Student: The target is the Core-binding (CB) domain-containing protein from Kiritimatiellales.

Target sequence: MAKEHVKRKMSGKEQVFWGKYAEKLAKYGVSGRNAEWHVRRAQEFVYGLDGLKLNAVSSAYLDSYLDVLGRTPGFKVWQLRQVIYALRILFLEMTELDWPAAYDWKKGSGRLIRHFGIQLPWQAVF

Starting nanobody, numbered sequentially along the chain: EVQLVESGGGLVQAGGSLRLSCAASGFTVSGYGMYWYRQAPGKEREWVAAILRNGRTHYADSVKGRFTISRDNSKNTVYLQMNSLKPEDTAVYYCNVGLGGRENFADDYWGQGTQVTVSS

Predicted structure:
């Protein structure tokens, strides 16, 4: 098979990590199909780090990632909201980083306004 | 056997420069992301710089514009050029690679570190 790309099974470490993430989603009331989408969003981020370790990610890197998504043709408002929420849980529950607790996750709401022309109450993001 | 051996540390006055080297054996540096970390006395080890497989580089905010990570594939070696050094850069600097899995889920290998001391 081609380098395990298409049908590769997750390693034990990967299974433990994503299993723990899924448990954290349930703690936040995220389950079923919605949880599957949150896991997918978090995986897209983690596996897209291109060699940068999750515990080495800066808040500036996260800002850039979200800005790129907000400018992506065909990317919808609800998708960006979902990404922001999924990554908040990822960074707060699955990393040893200190900055996520102080990060302005409401900047995501500003991205929704800036990129989609939609005013949302801050609470609607979370 | 996988080994990372750092060198090039020393004592330097503020505003000075040092170039750190990380000689790797047991794997080919061009095939993996390579990282520099540092640990100051009484503090947690912190990430400093990365050079990815595709050659892209990333830096912690505290060192951007002053430090440059690079690699020489013919010598299987990674470098950290440190310019405009400040007393807060004083730390033991470590080279790091993850092997045996996807990024973030690989086994970490560390060198023994090299001391950098920046006097005011």

Tutor: The structures and binding effects here are all model predictions, so experiments might show something different.

Student: What does F105R do in the nanobody's CDR3?

Tutor: The design scores far below the starting nanobody. F105 rests against the target's K13, E14, F17, V46 and Y47, and with arginine there is no reliable binding pose. That patch probably wants a hydrophobic ring, and a positive charge beside K13 may add to the cost.

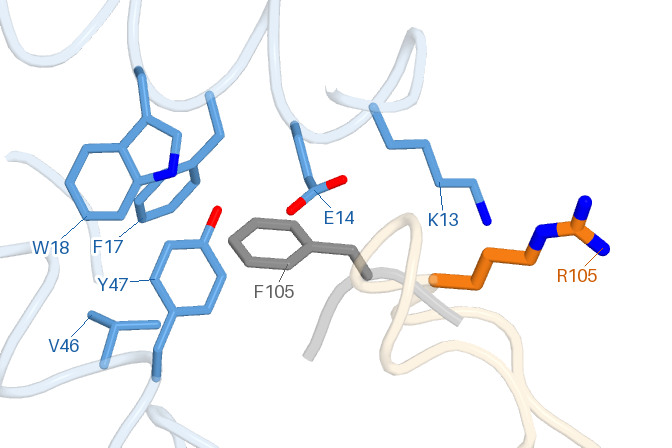
F105R overlaid on the earlier pose, with the old side chain gray, the new one orange and target K13, E14, F17, V46 and Y47 blue. Dashes in these pictures mark polar contacts in a single prediction; the discussion ignores those that don't recur across predictions.

Student: And F105N at the same position?

Tutor: It is predicted to bind much more weakly than the start, again without a settled pose. Asparagine is neutral, so charge cannot explain both results. Losing the large nonpolar surface is the likelier common cause.

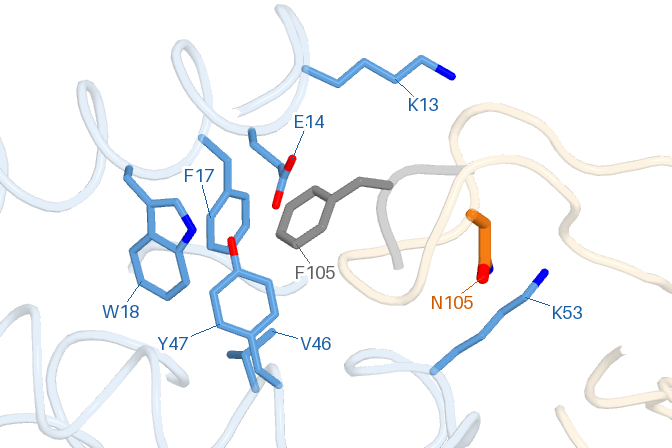
F105N superimposed on the earlier pose, beside target F17, V46 and Y47.

Student: What about L52Y in CDR2?

Tutor: That scores below the start. The nanobody's L52 lies against target G51, while the tyrosine design cannot be placed with confidence. Glycine allows a close approach to the backbone, which may leave little room for a ring.

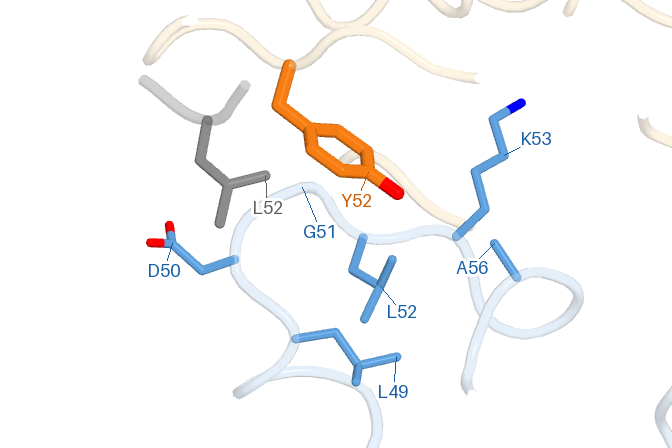
L52Y near target D50, G51 and L52.

Student: How does H58F, also in CDR2, fare?

Tutor: It scores above the start and becomes the current lead. H58 touches target L52 and Y61. Phenylalanine keeps only the leucine contact in this model, and the nanobody's Y35 gains a hydrogen bond to the backbone of target K53. A less polar ring plausibly suits the leucine better.

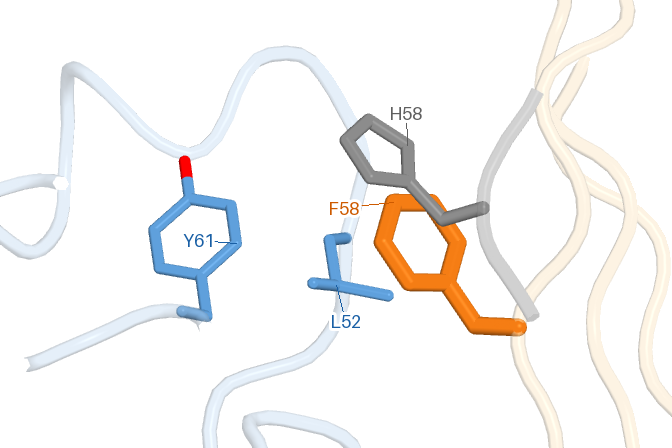
H58F with target L52 and Y61.

Student: With F58 in place, what does R53N do?

Tutor: Predicted binding is weaker than the current lead's. The nanobody's R53, in CDR2, only grazes target D50, yet asparagine leaves the pose uncertain. Attraction to that aspartate might matter, but so faint a contact explains little.

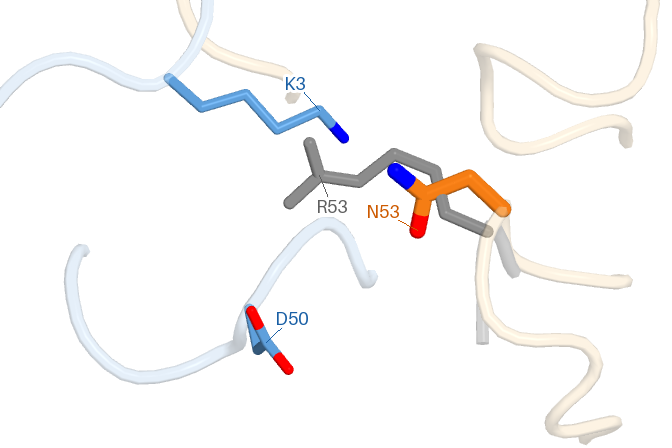
R53N near target K3 and D50.

Student: What happens with L52F?

Tutor: It falls far below the current lead. The nanobody's leucine now touches target G51 and L52, and phenylalanine gives no dependable pose. This ring has no hydroxyl, so shape or bulk looks like the problem it shares with tyrosine.

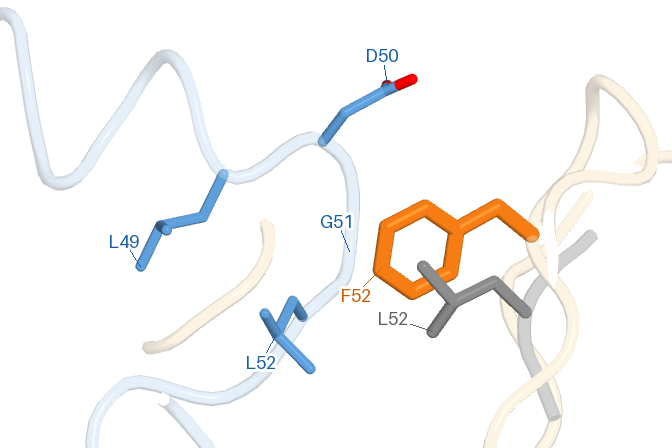
L52F beside target L49, D50, G51 and L52.

Student: What about Y35D in CDR1?

Tutor: This design is predicted to bind much more tightly and takes over as the current lead. Y35 lies against target K53 and hydrogen-bonds to the backbone of G51 and K53. Aspartate trades those contacts for a salt bridge to K53, and the nanobody's L52 gains contact with target D50.

Meanwhile, the nanobody's D108 loses its own bridge to K53, and N104 stops packing against target L54. The gain suggests that position 35 is a better place from which to pair with the lysine.

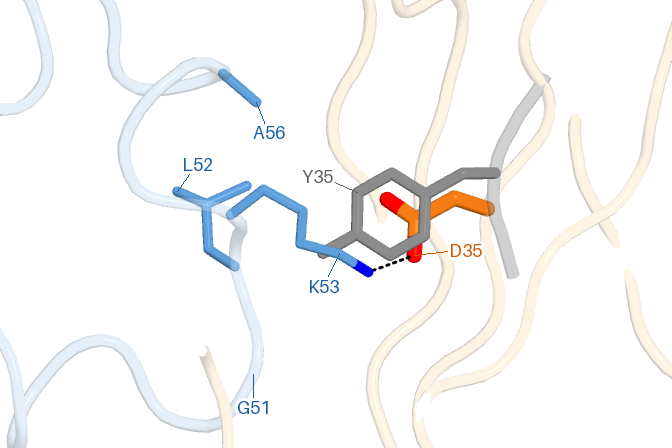
Y35D with target G51, L52 and K53.

Student: Building on F58 and D35, what does R102K do in CDR3?

Tutor: It scores about level with the current lead, which stays. R102 leans on target Y47, and lysine touches both Y47 and E14. The two long, positive side chains seem interchangeable here, and the extra contact brings no evident benefit.

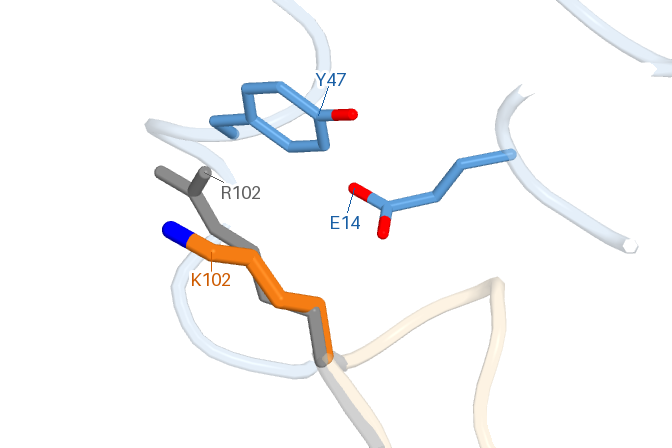
R102K beside target E14 and Y47.

Student: And its neighbour, with E103F?

Tutor: Predicted binding is much weaker. E103 sits against target G51 and hydrogen-bonds to its backbone, whereas the phenylalanine design has no trustworthy pose. The ring cannot make that bond and may also crowd the loop.

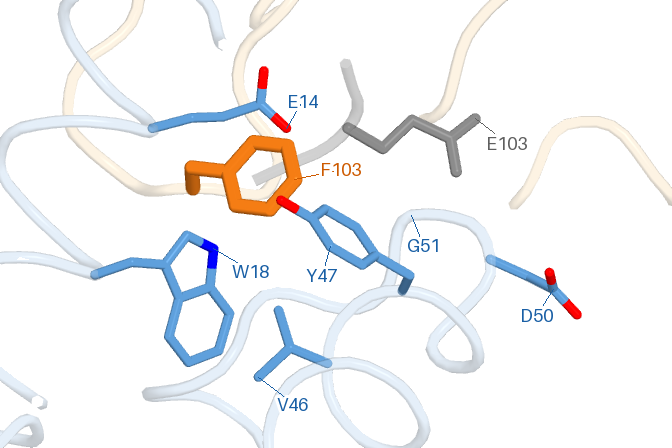
E103F overlaid on the earlier pose, near target Y47, D50 and G51.

Student: How does F58N+R102G compare?

Tutor: The pair scores far below the current lead, with no clear pose. In the lead, F58 contacts both target L52 and Y61, and R102 contacts Y47. Both edits remove packing surface, and glycine may loosen CDR3, but their effects cannot be separated.

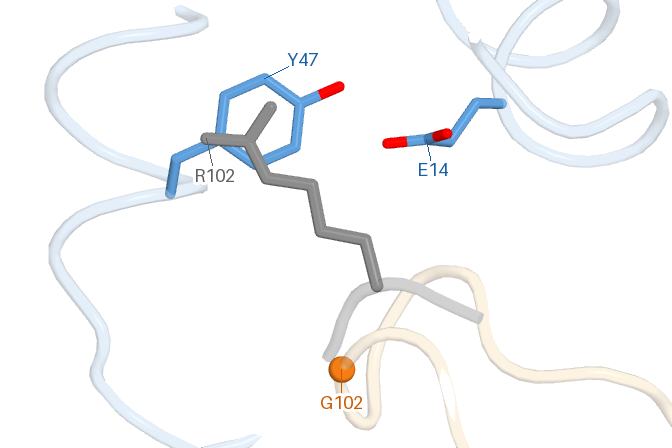
R102G, one edit of the pair, with target E14 and Y47.

Student: What does F105Y give?

Tutor: A design predicted to bind far more weakly. F105 now nestles among target K13, E14, F17, W18, V46 and Y47, and one added hydroxyl leaves the pose unresolved. I infer a snug, largely nonpolar pocket where being aromatic is not enough.

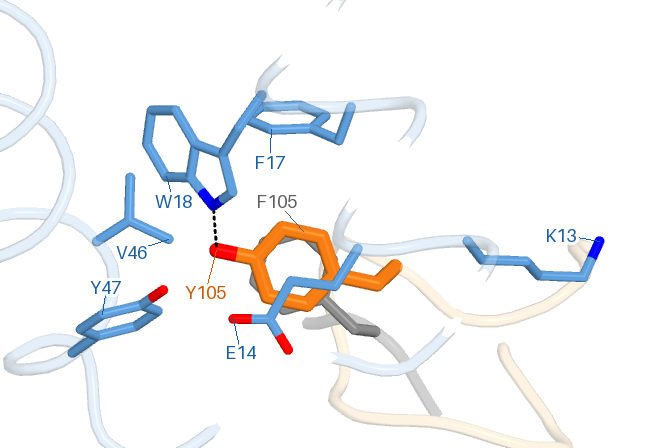
F105Y among target K13, E14, F17, W18, V46 and Y47.

Student: What about L52F+N104A?

Tutor: Together they score far below the current lead, and no firm pose emerges. The nanobody's L52 covers target D50, G51 and L52, while N104 in CDR3 hydrogen-bonds to the backbone of target L52 and L54 and touches K53. Alanine's side chain cannot form those bonds, but L52F alone is already very costly in an earlier design, so the share due to N104A is unknown.

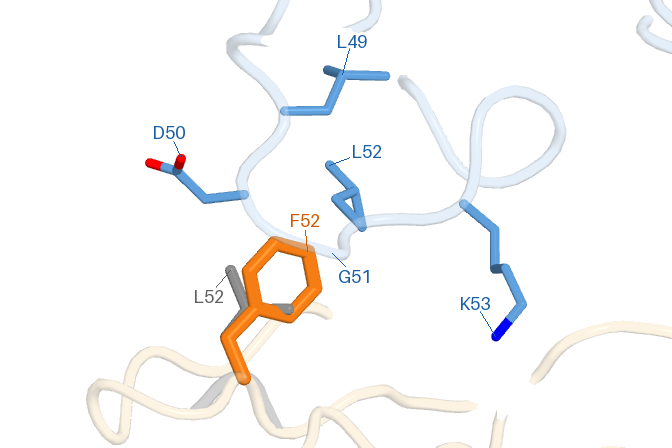
L52F, one edit of the pair, placed on the earlier pose near target D50, G51 and L52.

Student: And L52R?

Tutor: It too scores far below the current lead. Leucine's fit against target D50, G51 and L52 gives way to an uncertain pose. Arginine could in principle pair with D50, but a compact nonpolar side chain seems to matter more.

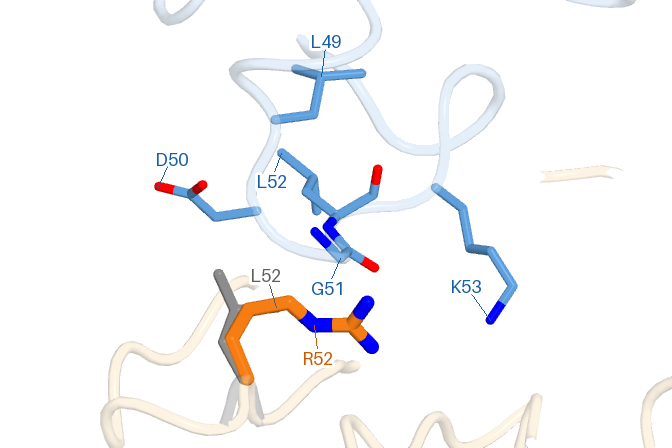
L52R superimposed on the earlier pose, beside target D50, G51 and L52.

Student: What does N104E do?

Tutor: It is predicted to bind more weakly than the current lead. Glutamate keeps the hydrogen bond to target L54's backbone and packs against that residue, but loses the bond to target L52 and the contact with K53. The nanobody's D35 still touches K53 without forming its salt bridge, and E103 shifts from target G51 toward Y47 and D50's backbone.

Asparagine's amide can both donate and accept hydrogen bonds, while a carboxylate only accepts them. That difference and the extra length may unsettle this network.

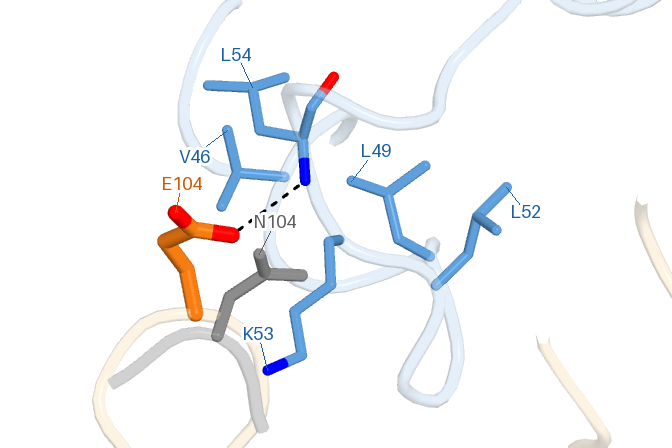
N104E with target L52, K53 and L54.

Student: What about D108P, later in CDR3?

Tutor: The score drops far below the current lead's, with no reliable pose. D108 only brushes target K13 and K53 by now, so direct contacts hardly account for it. Proline may distort the loop that presents N104 and F105.

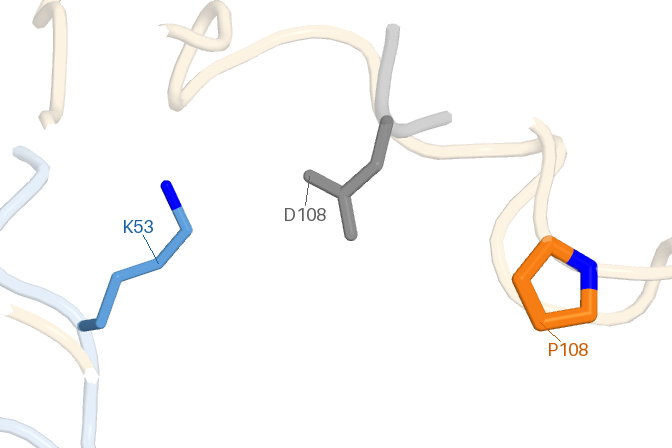
D108P overlaid on the earlier pose, near target K53.

Student: How does L52W fare?

Tutor: It is predicted to bind much more weakly. The model finds no convincing placement once tryptophan replaces the leucine against target D50, G51 and L52. That fits the idea of limited space along this loop.

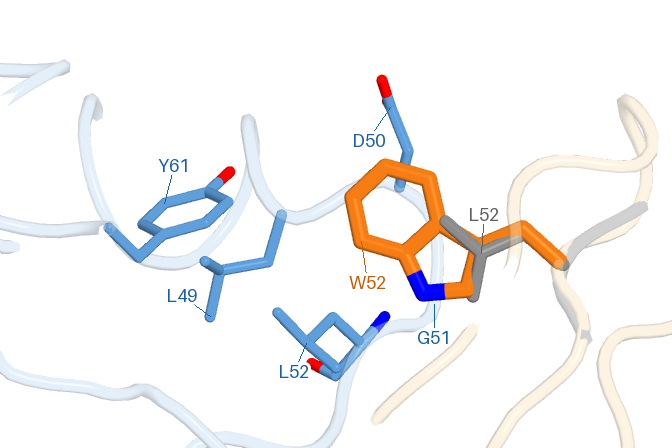
L52W placed on the earlier pose, beside target D50, G51, L52 and Y61.

Student: What happens with G33A+R102Y?

Tutor: This pair scores above the current lead and replaces it. G33 in CDR1 has no consistent target contact, whereas alanine's methyl group reaches target G51. Tyrosine at 102 keeps the contact with target Y47 and adds R8.

The methyl may fill a small gap, and a neutral ring may suit R8 better than another arginine does, but neither edit can be credited alone. The pair gains even though the nanobody's E103 now sits near the like-charged target D50.

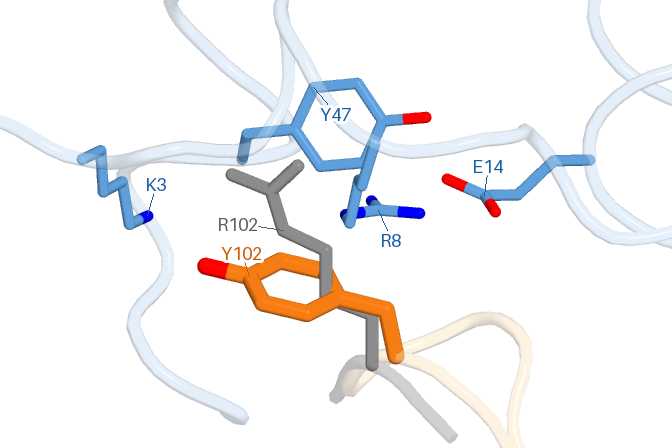
R102Y, one edit of the pair, with target R8, E14 and Y47.

Student: With A33 and Y102 carried forward, what does L52Y do?

Tutor: It scores far below the current lead, a larger drop than the same edit causes in the starting nanobody. Leucine still lies against target D50, G51 and L52, and tyrosine again yields no secure pose. The surrounding edits apparently make no room for a ring.

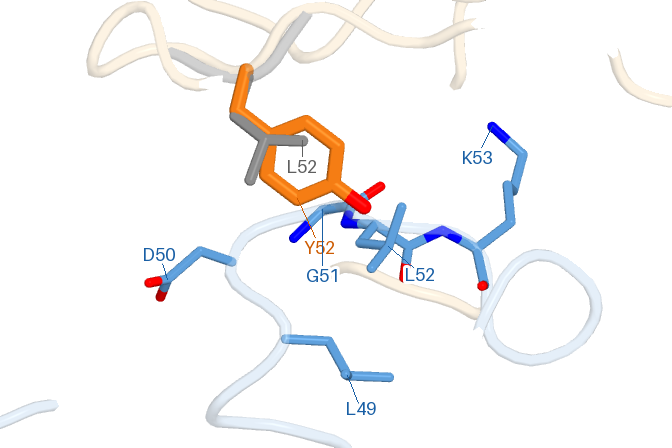
L52Y superimposed on the earlier pose, near target D50, G51 and L52.

Student: Which design is best overall?

Tutor: The one carrying G33A+Y35D+H58F+R102Y. It scores far above the start, and its interface is predicted with confidence.

Final sequence: EVQLVESGGGLVQAGGSLRLSCAASGFTVSGYAMDWYRQAPGKEREWVAAILRNGRTFYADSVKGRFTISRDNSKNTVYLQMNSLKPEDTAVYYCNVGLGGYENFADDYWGQGTQVTVSS

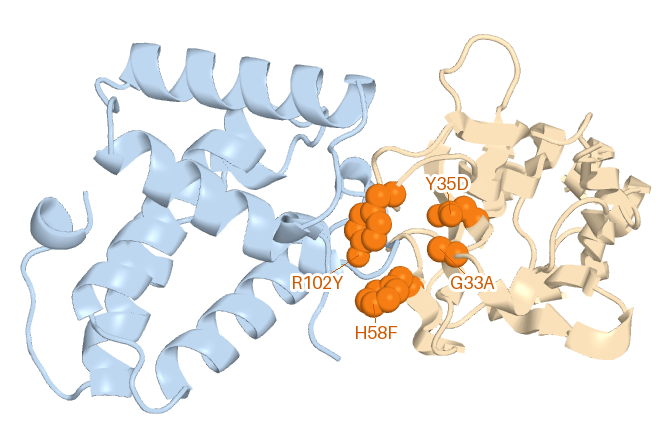
The whole final complex, with the target pale blue, the nanobody pale orange and the side chains that differ from the start as orange spheres.

Student: So what does this target want from a binder?

Tutor: The predictions favor phenylalanine at 105, in the pocket lined by target K13, E14, F17, W18, V46 and Y47. Along the target's D50 to L54 stretch, they favor leucine at 52, asparagine at 104 to bond with the backbone, and aspartate at 35 to pair with K53. Glutamate is preferred over phenylalanine at 103, where it forms a salt bridge to target K3 in the final model.

Around that core, they favor phenylalanine at 58 against target L52 and Y61, and alanine at 33 together with tyrosine at 102. The nanobody's W47 on target A56, N96 bonding to K53, and A106 and D107 engaging K13 also contribute contacts, though no edit tests them.

The predictions argue against polar or charged replacements at 105, even tyrosine, and against rings or arginine at 52. They also disfavor glutamate at 104, asparagine at 53 and proline at 108, although the last two positions have little direct contact with the target.